A methionine at the very tip of the target's chain marks one end of this site, which runs along a strand to a patch of helices and loops. The target is a peptidase C39-like domain-containing protein from Candidatus Yanofskybacteria, or possibly one domain of it.

Target sequence: MIKDIVLTIPLVDQFKEIKDKKWKNKSCAICSAKMLINFGNKNQAEIEIGQLLSEAIKMGGCLENIGWKHKTITDLAKKYGVKLSFIKKFPKTVQEKSRWLKKLEKSIVSGKPVAVSVYYKLSKKNGGHMVVINGIRQKDKIVIGYHIQDPDNRFNGNNYYLSKDKFLLGWRGGMIYFSN

Starting minibinder: GPRIVVDRNPQGDFVVIVSGRDAHGKLYVVKGVLEADPRDPARDRRELRPFIPLLLRILRRSM

Co-folded model of the target and the binder:
Amino acid sequence: MIKDIVLTIPLVDQFKEIKDKKWKNKSCAICSAKMLINFGNKNQAEIEIGQLLSEAIKMGGCLENIGWKHKTITDLAKKYGVKLSFIKKFPKTVQEKSRWLKKLEKSIVSGKPVAVSVYYKLSKKNGGHMVVINGIRQKDKIVIGYHIQDPDNRFNGNNYYLSKDKFLLGWRGGMIYFSN
Amino acid sequence: GPRIVVDRNPQGDFVVIVSGRDAHGKLYVVKGVLEADPRDPARDRRELRPFIPLLLRILRRSM
């Protein structure tokens, strides 16, 4: 029996919504942050992406040739009343990776999306990228894959499905999730 | 209360959508898909019935 759970989250498309050409290719983490903050923010006000980017830059959150710090994302969310946590270290063992995946999957089942650090296009030769997991697919109660909102929507990043095996090829182990 | 839509795709799978608005009018939606088993239609009914409350619980936790 195949069962999917998919949380509906409007995609924040970095190439459409980021107007500053300097930041257009560097803003996947900020777009992912907006997706999480909008999901967690129960008031009616929607955060303007240009404002969020400007605040993140002022915080010094983007490191040259590395990308955005996870702490910057959780600090931004806090300013908007949204409590996020992050894992600082990538898993070094199969057991750690399994524990982090269970945490991610439990978050989705409880109704909360998770932002994850991946290699761009899931290739270790590429730099870092960030996407939001908004769903799971289960076969006989075993998670076999994920639904993803990818801010790089040039290749159909809106709510695409990715098998767990393919995800694990490109997952860097970092994640940003809703605090309990 | 929440709105519940139960439909089928062309493959015969159940597509279940539950939705609701919070006190501020923000829309929340949870979608579920159950792959149908044409060999055991009674199983499909057994699986669909508990699936809706599961999605409603997830919806409420999202709100």
């Amino acid at each position: 029996m195949i069962k999917d759970i998919v949380l509906t989250i409007p995609l924040v498309d970095q190439f459409k919504e980021i107007k500053d050409k300097k930041w257009k290719n560097k803003s996947c983490a900020i777009c992912s942050a907006k997706m999480l903050i909008n999901f967690g923010n129960k008031n009616q006000a929607e955060i303007e992406i240009g404002q969020l980017l400007s605040e993140a830059i002022k915080m010094g959150g983007c490191l040259e040739n590395i990308g955005w710090k996870h702490k910057t994302i959780t600090d931004l969310a806090k300013k908007y009343g949204v409590k996020l946590s992050f894992i600082k270290k990538f898993p070094k063992t199969v057991q750690e990776k399994s524990r982090w995946l269970k945490k991610l999957e439990k978050s989705i089942v409880s109704g909360k999306p998770v932002a994850v650090s991946v290699y761009y296009k899931l290739s270790k030769k590429n730099g870092g990228h960030m996407v939001v997991i908004n769903g799971i697919r289960q076969k006989d109660k075993i998670v076999i894959g994920y639904h993803i909102q990818d801010p790089d929507n040039r290749f159909n990043g809106n709510n695409y499905y990715l098998s767990k095996d393919k995800f694990l090829l490109g997952w860097r182990g970092g994640m940003i999730y809703f605090s309990n | 209360g929440p709105r519940i839509v139960v439909d089928r795709n062309p493959q015969g799978d159940f597509v279940v959508i539950v939705s609701g608005r919070d006190a501020h009018g923000k829309l929340y939606v949870v979608k579920g898909v159950l792959e149908a088993d044409p060999r055991d239609p009674a199983r499909d009914r057994r699986e669909l019935r508990p699936f809706i409350p599961l999605l409603l619980r997830i919806l409420r936790r999202s709100m």

The 63-residue binder pairs its third strand with the target's strand and lays its helix alongside. All structures and outcomes here are computed predictions, not laboratory measurements. Mutations are always in the binder, and each mutant is built from and compared with the best design so far.

## Mutant 1

Binder I58, in the helix, rests on target I5 and V109, while the backbone of terminal M63 hydrogen-bonds to target K42. Should I to G at position 58 with M to E at position 63 be avoided?

Yes, predicted binding drops sharply. No reliable pose emerges. Glycine may cost both packing and helix stability, but the two mutations cannot be separated.

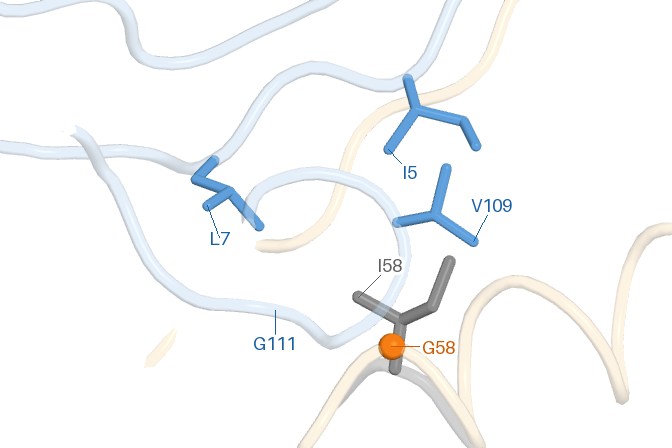
I to G at position 58, overlaid on the earlier pose, with the old side chain gray, the new residue orange, and target I5 and V109 blue. Here and below, any dashes link polar atoms that lie close in one sampled model; the text follows the consensus of the predictions, so the two can differ.

## Mutant 2

On the binder's third strand, K26 hydrogen-bonds to the backbone of target N38, F39 and N41, and Y28 grazes target F39 and K42. How does K to Q at position 26 with Y to R at position 28 change binding?

It severely erodes predicted binding, leaving the pose uncertain. Shorter, neutral glutamine may be a poor substitute for lysine among backbone carbonyls, though the arginine could also be responsible.

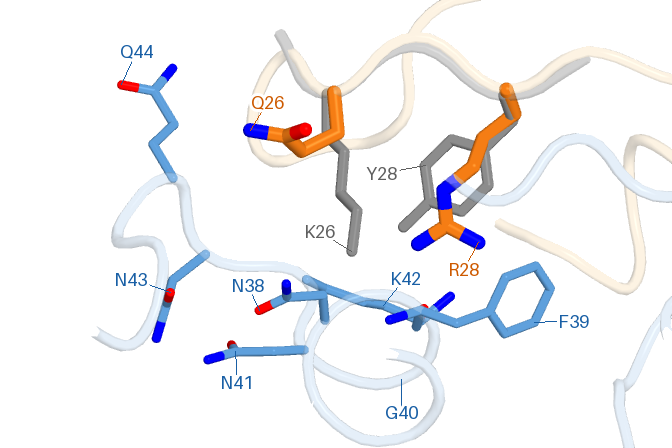
K to Q at position 26 and Y to R at position 28, overlaid on the earlier pose near target N38 through Q44.

## Mutant 3

Binder S62 ends the helix and hydrogen-bonds to the backbone of target G111. Does binding get worse or better with S to L at position 62?

Far better, the prediction says, and the mutation is kept. Leucine gives up that bond to lie against target F39 and G111, plausibly burying nonpolar surface. Elsewhere, binder E35 gains a hydrogen bond to target I2 and binder L55 meets target I5, while the bond from M63 to target K42 disappears.

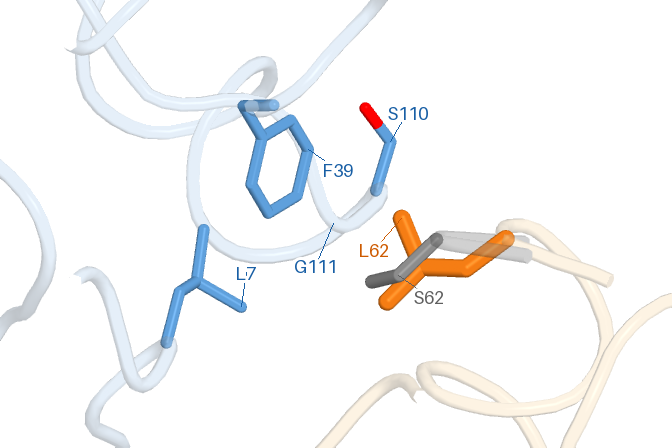
S to L at position 62, beside target F39 and G111.

## Mutant 4

Binder E47, in the helix, touches target M1 and forms a salt bridge with target K3. Is E to L at position 47 likely to strengthen binding?

No, it is predicted to weaken it greatly. Leucine only brushes M1, and binder L34 loses contact with K3. The charge pair probably holds that lysine in place.

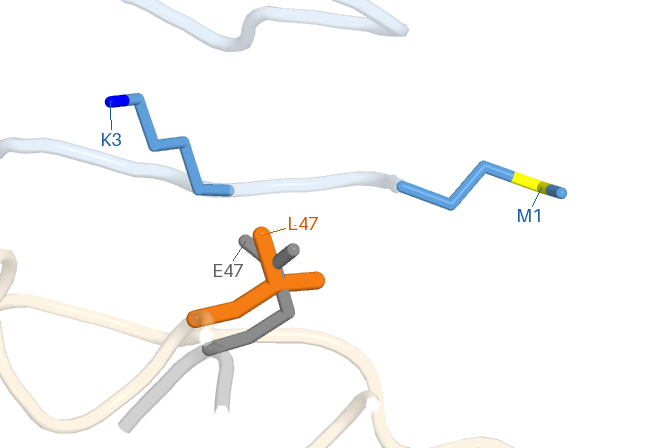
E to L at position 47, beside target M1 and K3.

## Mutant 5

Binder H24, in a loop, leans on target K42, and I58 contacts target I5 and V109. Should H to Y at position 24 with I to V at position 58 be avoided?

In this design, yes: modelled binding falls steeply. Without a dependable pose, there are no contacts to explain why.

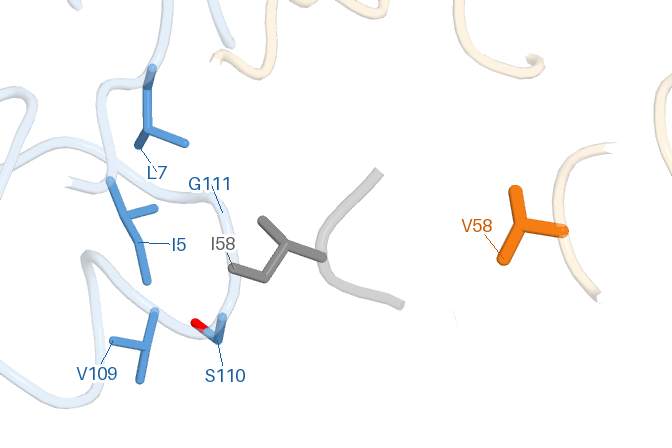
I to V at position 58, overlaid on the earlier pose near target I5 and V109.

## Mutant 6

Binder R43, in the helix, lies against target M1. Briefly, what does R to W at position 43 do to binding?

It cuts predicted binding heavily, and the binder cannot be placed with confidence. A rigid indole may not fit where flexible arginine does.

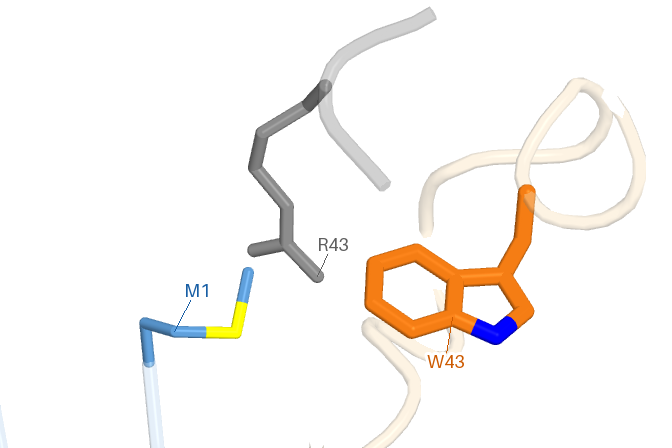
R to W at position 43, overlaid on the earlier pose near target M1.

## Mutant 7

Binder E35, in a loop, touches target I2 and hydrogen-bonds to it through both backbone and side chain. Helix residue L55 contacts target I5. Is binding worse or better with E to P at position 35 and L to M at position 55?

Much worse, by prediction. Proline still touches I2 but loses both bonds, and methionine makes no lasting contact, although binder F51 now reaches I5. Proline has no backbone NH and may fray the strand pairing, but either mutation could be at fault.

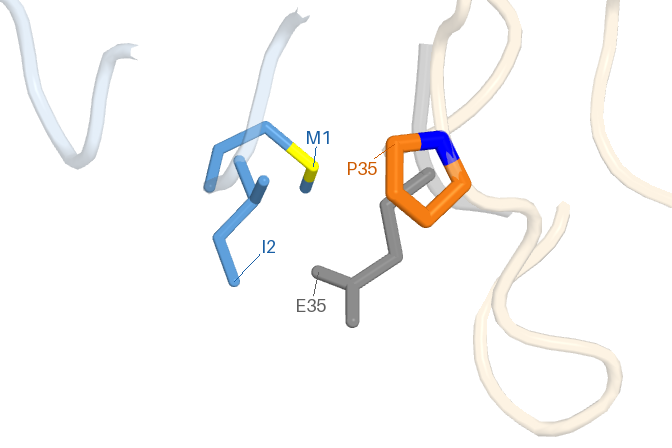
E to P at position 35, beside target M1 and I2.

## Mutant 8

Binder L62 sits against target F39 and G111. Is L to N at position 62 likely to tighten binding?

No, expected binding is far weaker, with no trustworthy pose. Asparagine's polar amide may lack suitable partners beside the phenylalanine ring.

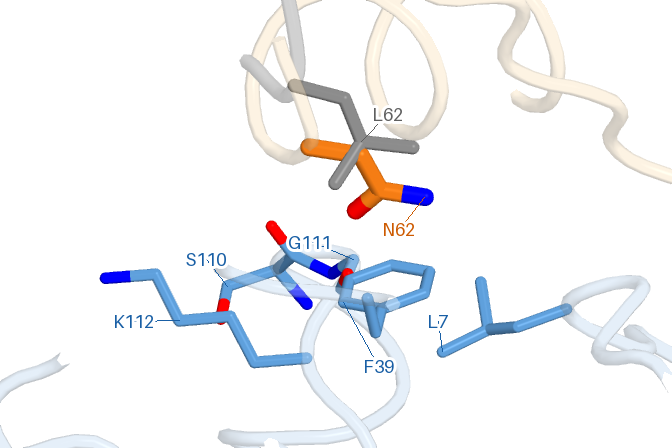
L to N at position 62, overlaid on the earlier pose near target F39 and G111.

## Mutant 9

Binder E47 touches target M1 and pairs with target K3, which binder F51 also contacts from the helix. Should E to K at position 47 with F to Y at position 51 be avoided?

Yes, computed binding plunges, and the pose is unreliable. Lysine probably repels K3, in keeping with mutant 4, while the tyrosine's share is unknown.

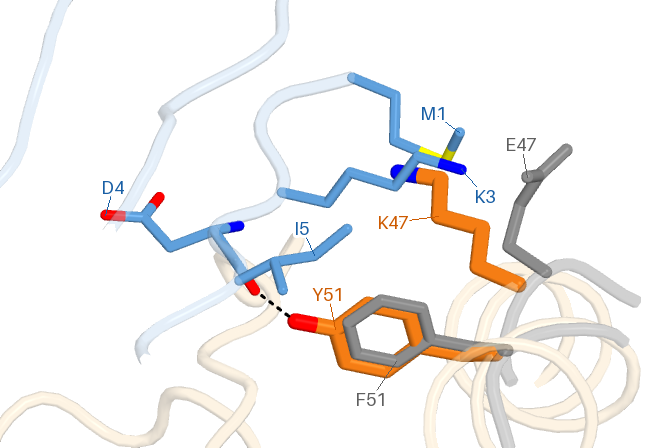
E to K at position 47 and F to Y at position 51, near target M1, K3 and I5.

## Mutant 10

Binder H24 and R43 touch target K42 and M1, respectively. How, in short, does H to W at position 24 with R to F at position 43 change binding?

It greatly weakens predicted binding and yields no convincing pose. As in mutant 6, a ring at position 43 may fit poorly, though the tryptophan could also contribute.

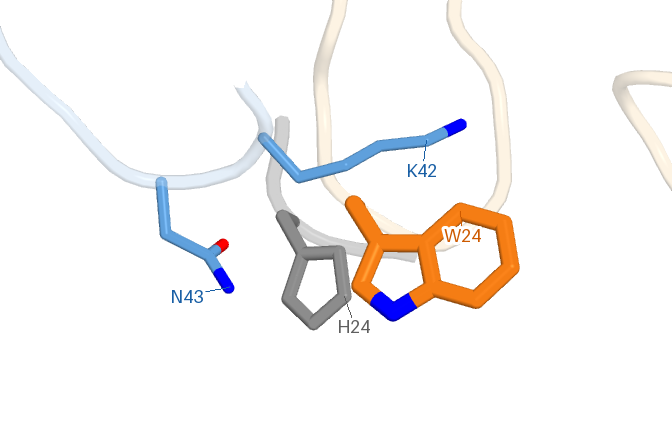
H to W at position 24, overlaid on the earlier pose near target K42 and N43.

## Mutant 11

Binder V29, on the third strand, rests against target T8 and hydrogen-bonds to it through the backbone. Can you tell whether binding gets worse or better with V to L at position 29?

Far worse, as modelled, and no secure pose remains. Leucine reaches farther than valine and may crowd the paired strands.

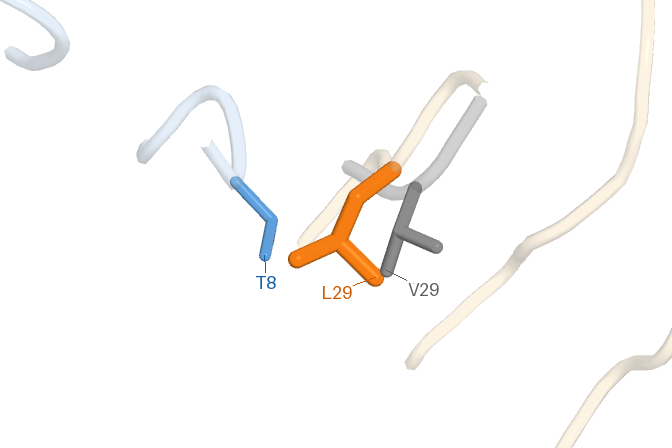
V to L at position 29, overlaid on the earlier pose near target T8.

## Mutant 12

Binder I4, on the first strand, has no regular target contact, while L62 meets target F39 and G111. Is I to V at position 4 with L to A at position 62 likely to strengthen binding?

Yes, predicted binding improves, and both mutations carry forward. Valine also lacks steady contact. Alanine lets go of F39, keeps G111 and gains a backbone hydrogen bond to target K112, while binder M63 regains its bond to target K42. A small side chain may let the helix end settle closer, but neither mutation is tested alone.

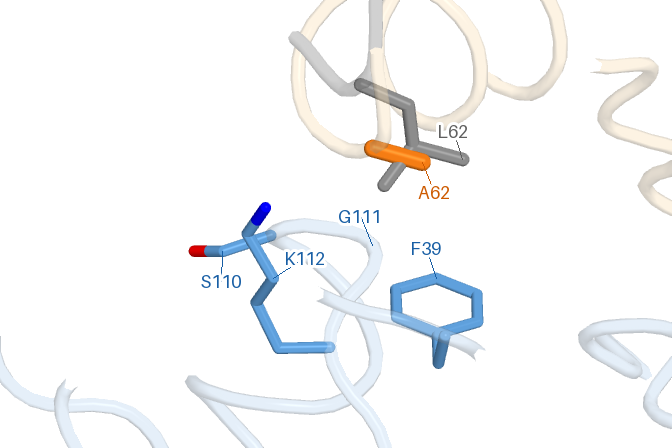
L to A at position 62, beside target F39, G111 and K112.

## Mutant 13

Binder H24 now only skims target K42 and Q44, and I58 still contacts target I5 and V109. Should H to Y at position 24 with I to V at position 58 be avoided here?

Not necessarily; the prediction is about neutral, and the best design so far stands. Tyrosine leans on K42, valine keeps both partners, and binder L54 reaches target I5. The same pair fares badly in mutant 5, so the mutations at positions 4 and 62 apparently make the design more tolerant.

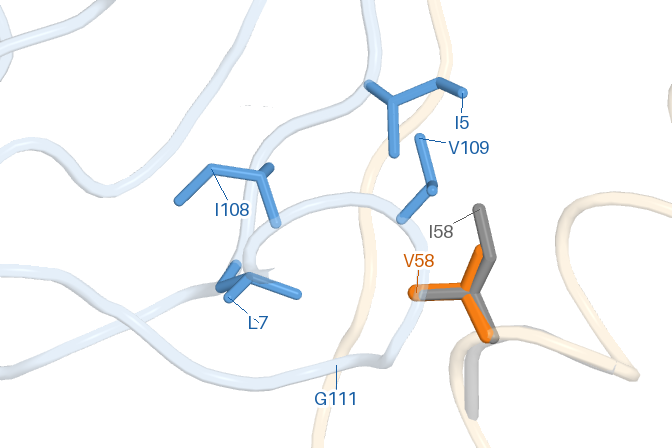
I to V at position 58, beside target I5 and V109.

## Mutant 14

Binder V29 pairs with target T8, and helix residue D44 grazes target M1. How does V to S at position 29 with D to N at position 44 change binding?

It boosts predicted binding, and both are kept. Serine preserves valine's contacts and adds a side-chain hydrogen bond to T8. Asparagine still only grazes M1, and binder Y28 loses a hydrogen bond to target K42. The new bond to T8 may help, but so may removing a charge at position 44.

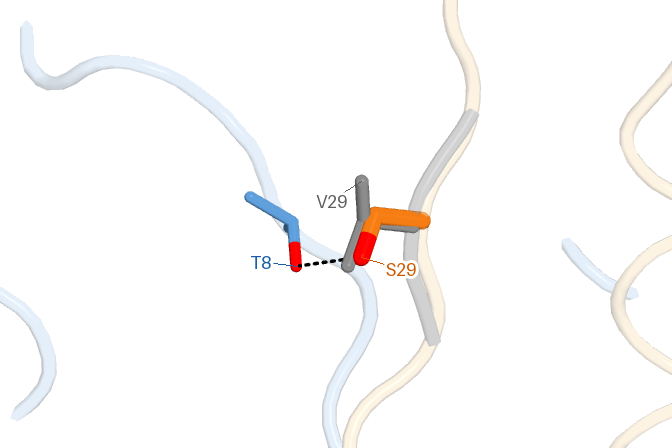
V to S at position 29, beside target T8.

## Mutant 15

Binder S29 hydrogen-bonds to target T8, while A62 touches target G111 and bonds through its backbone to target K112. Does binding get worse or better with S to V at position 29 and A to S at position 62?

Most likely neither: predicted binding is about the same, and the mutations are not kept. Valine loses the side-chain bond to T8, serine keeps alanine's contacts and adds a bond to the G111 backbone, and binder V33 stops packing against target D4. The effects may cancel, or each may be small.

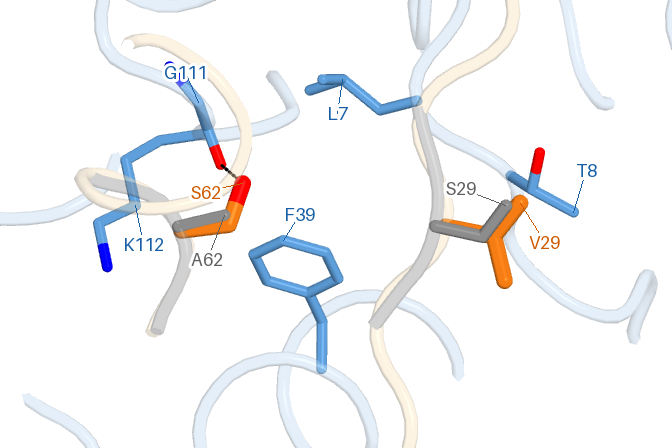
S to V at position 29 and A to S at position 62, near target T8, G111 and K112.

## What the target wants

The best design overall is mutant 14, predicted to bind far better than the start. It carries I to V at position 4, V to S at position 29, D to N at position 44 and S to A at position 62.

Final sequence: GPRVVVDRNPQGDFVVIVSGRDAHGKLYSVKGVLEADPRDPARNRRELRPFIPLLLRILRRAM

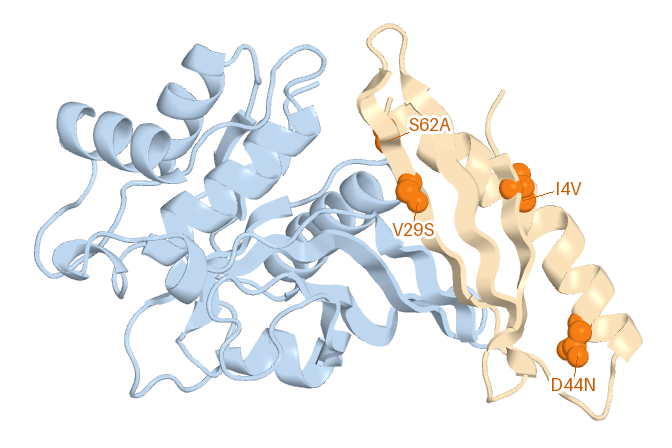
The final complex, with the target pale blue, the binder pale orange and side chains that differ from the start as orange spheres.

The predictions favor a binder whose backbone at positions 29, 31, 33 and 35 pairs with target T8, V6, D4 and I2. Position 29 suits a compact serine or valine. Around target M1 and K3, they favor flexible arginine at position 43 and negatively charged glutamate at 47, supported by binder L34 and F51. Nonpolar side chains at 55 and 58 cover the patch formed by target I5 and V109, and lysine at 26 bonds to the backbone around target F39. At position 62, leucine improves on the starting serine, and alanine does better still when paired with valine at 4.

The predictions argue most directly against leucine at 29 or 47, tryptophan at 43 and asparagine at 62. Glycine at 58, proline at 35, glutamine at 26 and lysine at 47 are also suspect, though each is tested only alongside another mutation. Such warnings depend on context, since a pair of mutations predicted to harm one design can be neutral in another.